The target was the enamine deaminase RidA from the Terrabacteria group.

Target sequence: MTTTVHTPDAVLPVGPFPQAVHAGEFLFISGTVPYDSVTEQVVPGGVEEQTAHVMGSIRAILEAAGATMDNLVKVTIHMKDVDDWHRMNAVYQTFFGEYKPARMTMQAPPPLGFLVDIDAIAHLPAE

Starting nanobody, numbered sequentially along its chain: QVQLVESGGGLVQPGGSLRLSCVASGFTFSSDSNFAIGWFRQAPGKEREGLSRISMGRTGLTSYSDSVKGRFTISRDNAKNTVYLQMNSLKPEDTAVYYCARLEYNPITLELYSYWGQGTQVTVSS

The two are predicted to dock like this:
Amino acid sequence: MTTTVHTPDAVLPVGPFPQAVHAGEFLFISGTVPYDSVTEQVVPGGVEEQTAHVMGSIRAILEAAGATMDNLVKVTIHMKDVDDWHRMNAVYQTFFGEYKPARMTMQAPPPLGFLVDIDAIAHLPAE
Amino acid sequence: QVQLVESGGGLVQPGGSLRLSCVASGFTFSSDSNFAIGWFRQAPGKEREGLSRISMGRTGLTSYSDSVKGRFTISRDNAKNTVYLQMNSLKPEDTAVYYCARLEYNPITLELYSYWGQGTQVTVSS
């Protein structure tokens, strides 16, 4: 059985896909972007501000599903400019404790001038 | 029935302030609601412009367009079922009809629905 996850505390959907899908013991978090659908604008600032916004949205999506950042098992990061890698990581790491999920990071230009676009998978053990 | 009613518009001189109210009926605000409220405006002959939103969920996340950031503030009062837009340092280009809207995710269509108020006129003129 699959269900969709939605929270107004994260980036509102920007297309015909949910913020996340809960399927079995896994939560599949859609590509999450630093955007606001009401103002139709990219989150202002550099990669630090945009990374914080995206990670904050992912955290809000996890919380809406009854989970935390510690439930993440895989993260995929698309960056516009890999030269921002150290700046992005500096913010990214503040969202985790000692354990961090598996990660893929690649340079690929996200649409609309986003500096980062992040998707993720969480493992939600049966309670 | 979902309804939103805007009020607080009027005539104001450049540099002045107004506070708009968006009163909801047919639903209630709670600290963990699943929708957002946005403010929009439309000047004659122009497309509707999104100005600000506030999450009605746990965090109350807010956002602002570049055109109003630093001058306008969105806020909520759940007890009064009301969202406000405080507009400061008003300019003639802020003249428009102002609307609030409830933004609700539809899990079937996978799209945001907008439920609109009737609008309130703001005129900034000397």

All structures and changes in binding described here were predicted by computation, not measured.

In the first step, variant Leu112→Phe was annotated as strongly affinity-lowering in the prediction. Leu112, in CDR3, had rested against the target's Leu12, whereas the variant could not be placed reliably on the target. An aromatic ring may have been too bulky for this hydrophobic contact. The starting nanobody remained the template, the best design so far and the basis for the next step.

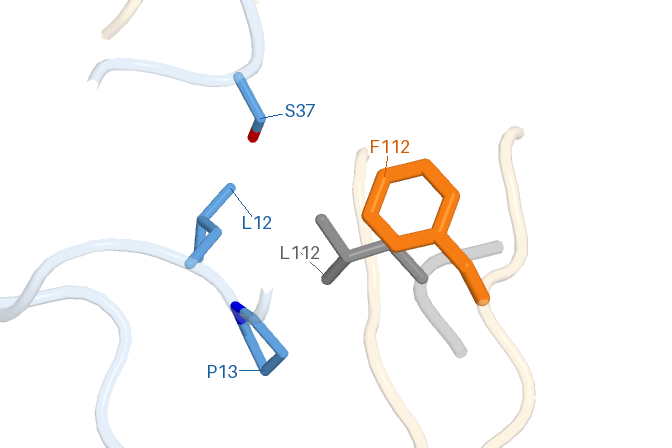
Leu112→Phe near target Leu12, Pro13 and Ser37, with the old side chain gray, the new one orange and the target's residues blue. Dashes in these pictures mark polar contacts in a single prediction; the text counts only contacts that most of the models share.

The second step combined Phe35→Leu in CDR1 with Tyr105→Ser in CDR3. Here the pair sharply lowered predicted binding. Phe35 had only grazed target Pro8, while Tyr105 had lain against target His6, Pro13 and Pro18. No dependable complex emerged for the variant. Removing the ring from that patch was a plausible cause, but the two effects could not be separated, and neither substitution was kept.

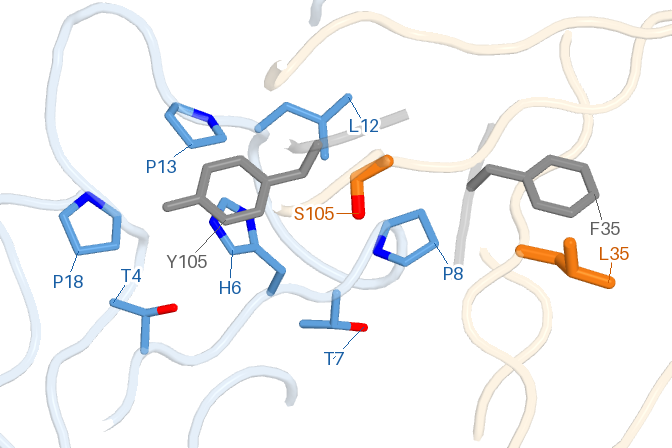
Phe35→Leu and Tyr105→Ser, with target residues including His6, Pro8, Pro13 and Pro18.

The predicted consequence of Thr59→Leu, in CDR2, was greatly weakened binding. Thr59 had packed against Asp9 in a target loop and formed both backbone and side-chain hydrogen bonds with it. With leucine, the binding orientation became uncertain, perhaps because a hydrocarbon could not replace the hydroxyl as a partner for the carboxylate. The template kept its threonine.

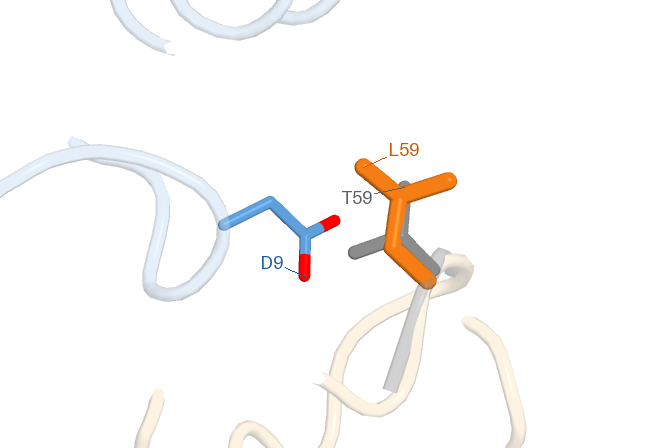
Thr59→Leu beside target Asp9.

Variant Tyr105→Phe was annotated as affinity-enhancing by the model. Phenylalanine met the same target residues as tyrosine, His6, Pro13 and Pro18, although binder Ser63 lost its packing against target Asp36, as did binder Leu110 against target Pro18. The tyrosine hydroxyl had made no hydrogen bond to the target, so a plain ring may have suited this proline-rich patch by avoiding the cost of burying a polar group. The variant became the template.

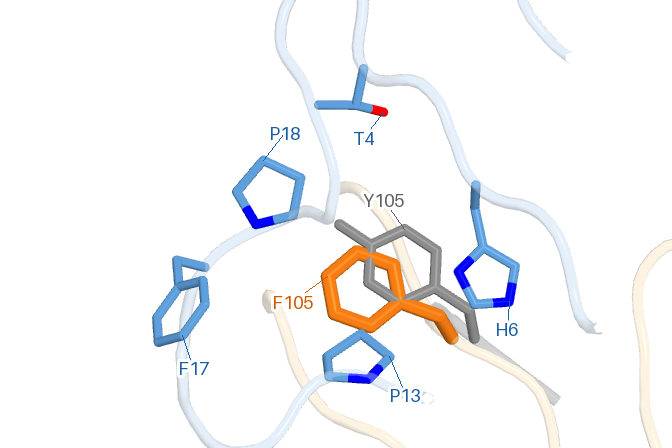
Tyr105→Phe among target Thr4, His6, Pro13, Phe17 and Pro18.

In the fifth step, Thr59→Tyr greatly lowered computed binding. Tyrosine still touched target Asp9 and also reached the helical target residue Glu63, packing against it and forming a hydrogen bond, but the threonine's hydrogen bonds to Asp9 were gone. Elsewhere, binder Leu61 and Leu103 gained contact with target Asp9 and Val38, respectively. Binder Arg53 lost contact with target Leu12, and binder Ser55 lost its hydrogen bond to the backbone of target Pro8. The new contacts apparently did not repay those losses, and the substitution was dropped.

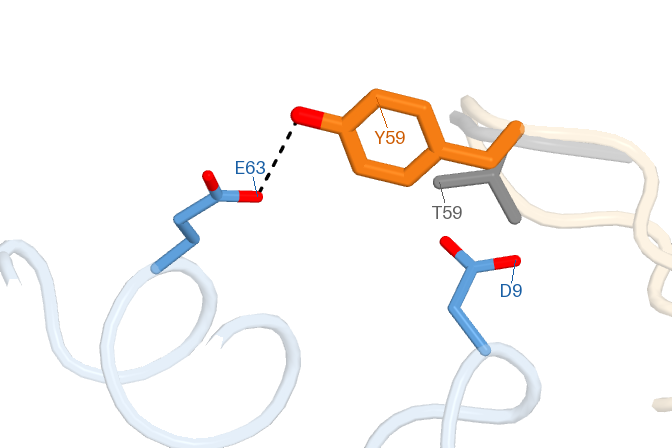
Thr59→Tyr with target Asp9 and Glu63.

The modelled consequence of Leu61→Ile, also in CDR2, was much weaker binding. Leucine had scarcely reached target Asp9, whereas isoleucine packed against it, and binder Leu103 gained contact with target Val38. Once more, however, binder Arg53 parted from target Leu12 and binder Ser55 lost its bond to the target's Pro8 backbone. Branching closer to the main chain may have nudged CDR2 out of its preferred fit. Leu61 was retained.

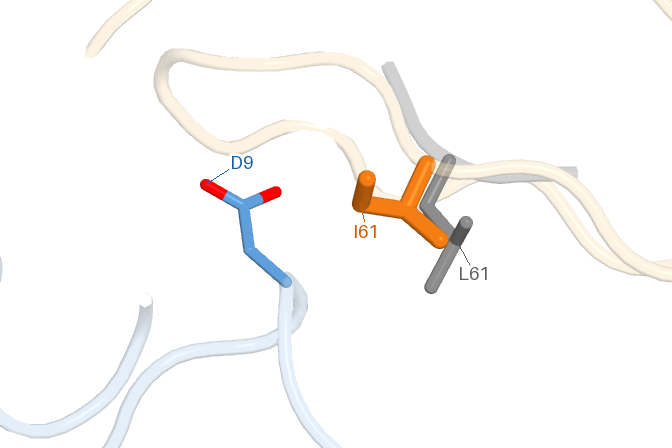
Leu61→Ile beside target Asp9.

Variant Thr59→Gln was annotated as strongly lowering predicted affinity. Like tyrosine, glutamine stayed against target Asp9 but gave up the hydrogen bonds to it and bonded to target Glu63 instead. The gains and losses elsewhere also matched those seen with tyrosine. This suggested that polarity alone was insufficient, and that the side chain had to be short enough to present its donor to Asp9. The template was unchanged.

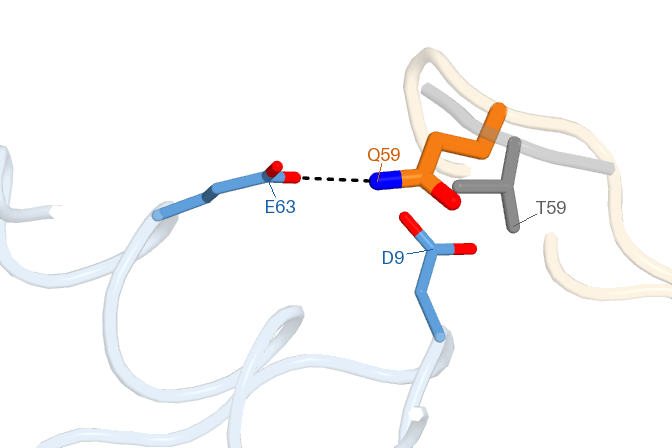
Thr59→Gln with target Asp9 and Glu63.

In the eighth step, Phe35→Lys steeply lowered predicted binding. The phenylalanine had made only glancing contact with target Pro8, and the lysine variant yielded no trustworthy complex. So slight a contact did not explain the loss, although the ring may have supported the nanobody's own loops in a way that a charged chain could not. Phe35 stayed.

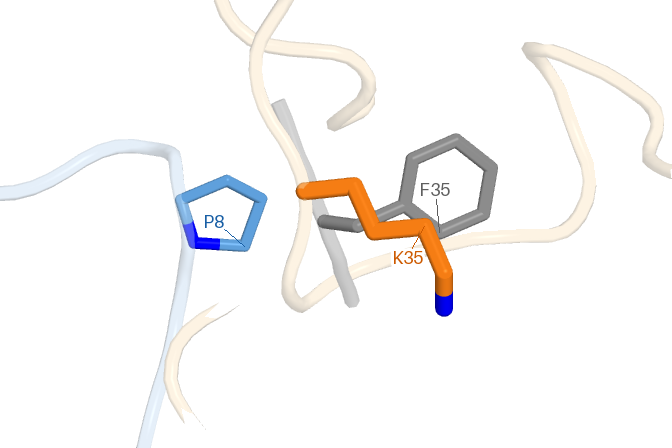
Phe35→Lys near target Pro8.

The ninth step paired Met56→Ile in CDR2 with Ser114→Phe in CDR3, and the computed consequence was strengthened binding. Residue 56 only brushed target Pro8 before and after, and residue 114 had no consistent target contact in either form. Elsewhere, binder Arg53 gained a hydrogen bond to the backbone of target Ala10, and binder Leu61 settled against target Asp9 and Ala10, while binder Ser55 lost its bond to the target's Pro8 backbone. The benefit was probably indirect and could not be assigned to either substitution alone. Both entered the template.

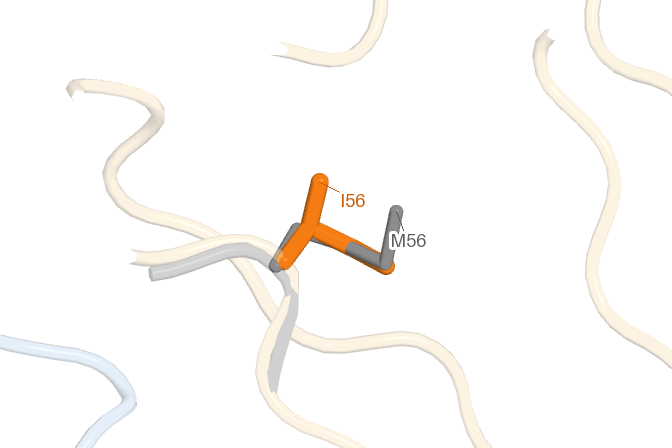
Met56→Ile, with no target residue close enough to be drawn.

The variant carrying Ser55→Phe and Gly57→Ile was annotated as strongly affinity-lowering in the model. Within CDR2, Ser55 had sat against target Pro8 and hydrogen-bonded to target Asp9, while Gly57 had lightly touched both. The variant had no well-defined position on the target. Two large hydrophobic side chains probably crowded this close approach, besides removing a hydroxyl, though their shares were unknown. The pair was discarded.

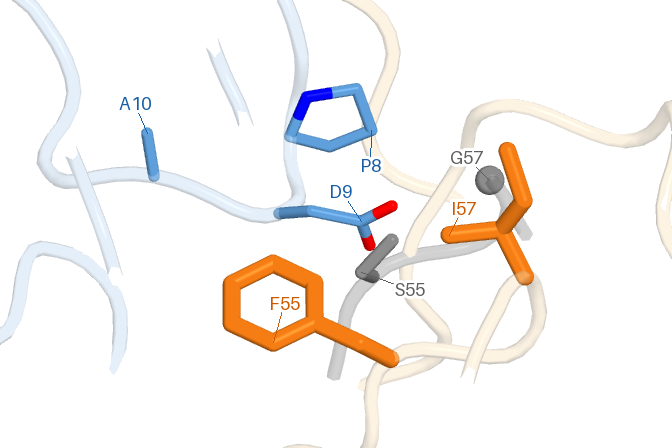
Ser55→Phe and Gly57→Ile beside target Pro8, Asp9 and Ala10.

The eleventh step introduced Thr59→Ser and Leu61→Tyr. Here the pair kept predicted binding roughly steady. Serine preserved the side-chain hydrogen bond to target Asp9, though not the backbone bond or the packing. Tyr61 exchanged leucine's contacts with target Asp9 and Ala10 for a hydrogen bond to target His53. Binder Arg58 lost its backbone bond to target Asp9 and its salt bridge with target Glu63, and binder Ser63 no longer packed against target Asp36. The result was consistent with a small hydroxyl being the key feature at binder position 59, although the new tyrosine bond may have offset some losses. With no clear gain, the template stood.

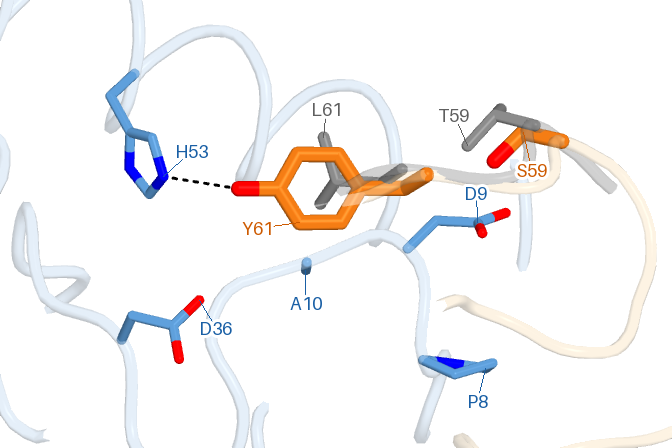
Thr59→Ser and Leu61→Tyr with target Pro8, Asp9, Ala10, Asp36 and His53.

The predicted consequence of Arg58→Ser in CDR2 together with Leu103→Tyr in CDR3 was severely weakened binding. Arg58 had supplied a backbone hydrogen bond to target Asp9 and a salt bridge to target Glu63, and Leu103 had nestled against target Leu12 and Val38. No reliable arrangement was found for the variant. Lost charge pairing, crowding of a hydrophobic contact or both could have been responsible, and neither substitution was carried forward.

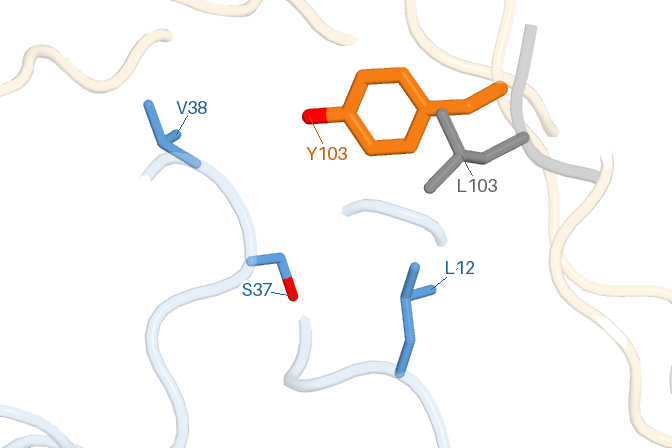
Leu103→Tyr near target Leu12, Ser37 and Val38.

Variant Ser55→Lys was annotated as sharply lowering computed affinity. Serine had fitted against target Pro8 while bonding to target Asp9, and with lysine the complex could not be modelled with confidence. A positive charge might have seemed a good match for aspartate, but this spot probably had room only for a small side chain, as the earlier pair containing Ser55→Phe had also hinted. Ser55 was kept.

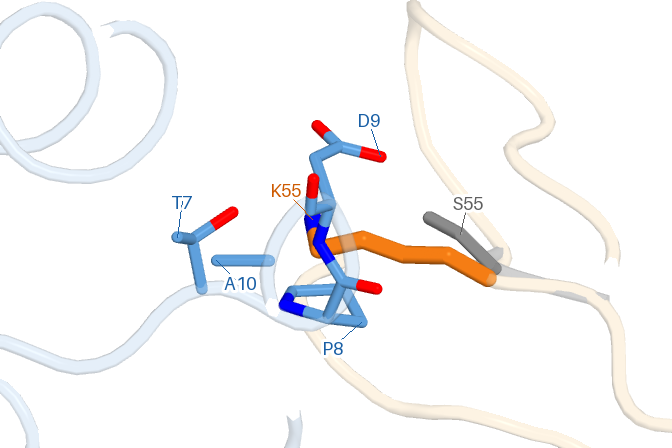
Ser55→Lys laid onto the template's pose, with target Thr7, Pro8, Asp9 and Ala10.

The fourteenth step repeated Thr59→Tyr, now on the template carrying Ile56 and Phe114. Here it again greatly lowered predicted binding. This time the backbone hydrogen bond to target Asp9 survived, and tyrosine packed against target Asp9 and Glu63 and bonded to the latter. The side-chain bond to Asp9 was still lost, however, and binder Arg53 and Leu61 both let go of target Ala10. The backbone bond alone thus appeared unable to stand in for a short hydroxyl side chain, and Thr59 remained.

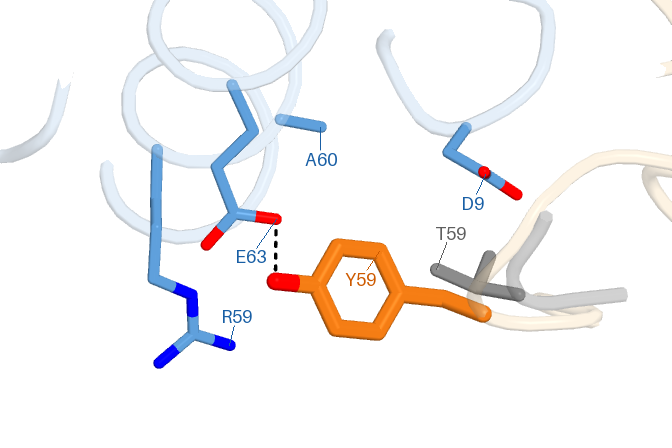
Thr59→Tyr with the target's Asp9, Arg59, Ala60 and Glu63.

The computed consequence of Phe105→Tyr, a return to the starting residue, was weakened binding. Tyrosine kept contact with target His6 and Pro13 but not Pro18, and the salt bridge between binder Arg58 and target Glu63 disappeared. Phenylalanine had now been preferred in two backgrounds, supporting the inference that this patch favored a ring without a hydroxyl. The template retained Phe105.

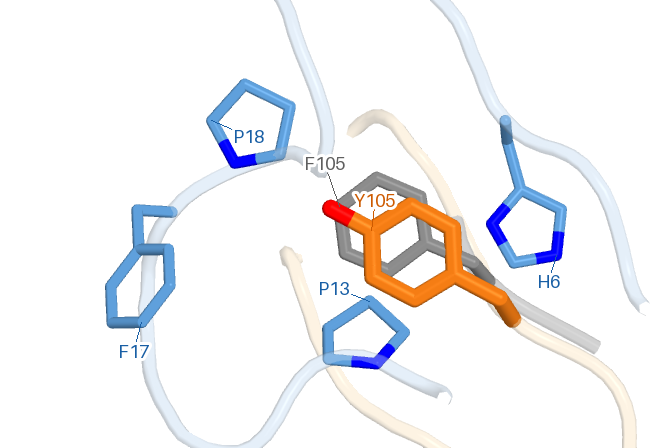
Phe105→Tyr among target His6, Pro13, Phe17 and Pro18.

Variant Ala36→Ser, in CDR1, was annotated as affinity-enhancing in the prediction. Both residues only skimmed target Pro8 and Leu12, so direct contacts did not account for the gain. Binder Ser55, however, recovered its hydrogen bond to the backbone of target Pro8, which suggested a small adjustment of the neighboring loop. Ser36 joined the template.

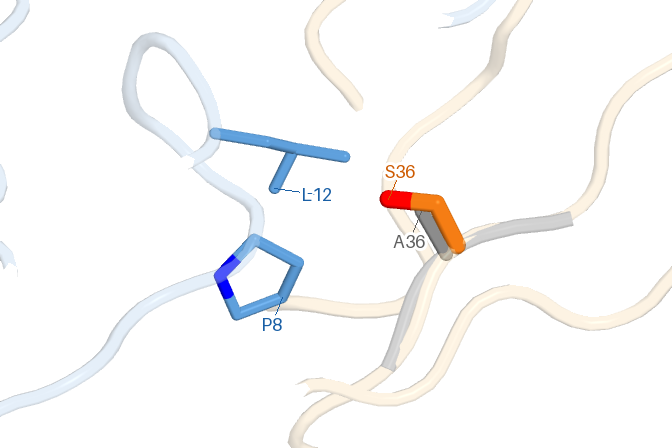
Ala36→Ser near target Pro8 and Leu12.

The seventeenth step combined Gly38→Ala in CDR1 with Arg53→Leu in CDR2. Here the pair drastically lowered predicted binding. Binder Gly38 had made marginal contact with target Val38. Arg53 had hydrogen-bonded to the backbone of target Pro8 and Ala10, lain against target Leu12, Asp36 and Val38, and formed a salt bridge with that aspartate. The variant gave no credible binding orientation. Leucine could supply none of arginine's polar interactions, a likely cause, although the added methyl group of alanine may also have mattered. Neither substitution was adopted.

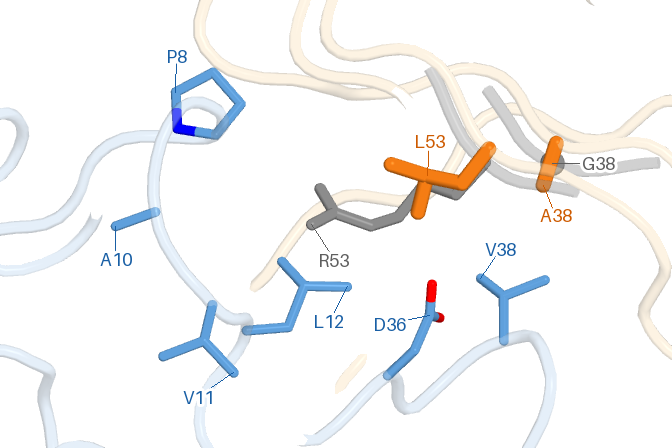
Gly38→Ala and Arg53→Leu with target residues including Pro8, Ala10, Leu12, Asp36 and Val38.

The best design overall carried Ala36→Ser, Met56→Ile, Tyr105→Phe and Ser114→Phe. It was predicted to bind far better than the starting nanobody, and its interface was modelled with confidence.

Final sequence: QVQLVESGGGLVQPGGSLRLSCVASGFTFSSDSNFSIGWFRQAPGKEREGLSRISIGRTGLTSYSDSVKGRFTISRDNAKNTVYLQMNSLKPEDTAVYYCARLEFNPITLELYFYWGQGTQVTVSS

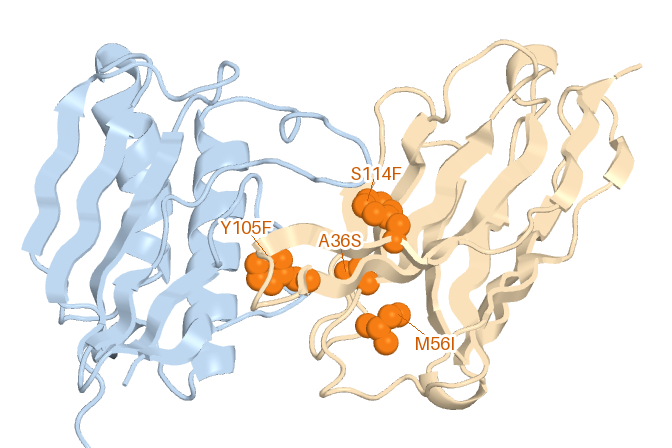
The whole final complex, with the target pale blue, the binder pale orange and the side chains that differ from the start shown as orange spheres.

Taken together, the predictions favored a binder that met the target's Pro8 to Ala10 loop with closely fitted polar groups from CDR2. Small hydroxyl side chains at binder positions 55 and 59 engaged target Asp9, Arg53 linked the loop's backbone to target Asp36, and Arg58 paired with target Glu63. Leucine was preferred to isoleucine at binder position 61. In CDR3, the favored contacts were nonpolar: Phe105 against target His6, Pro13 and Pro18, Leu110 along target Pro16 to Pro18, and Leu103 and Leu112 at target Leu12. Framework residues Phe40, Ser63, Ser65 and Asp66 met target Val38, Asp36, Thr39 and Gln41, respectively, but like Leu110 they were never varied. Binder Ser36 and the Ile56 and Phe114 pair seemed to help indirectly.

On the binder, the predictions disfavored long or bulky side chains at 55 and 59, even those that reached a new partner, as well as phenylalanine at 112, lysine at 35 and a ring hydroxyl at 105. Pairs that removed Arg53 or Arg58 also fared poorly. They favored keeping the hydrogen bonds around target Asp9 intact while refining the nonpolar contacts and the residues just outside the interface.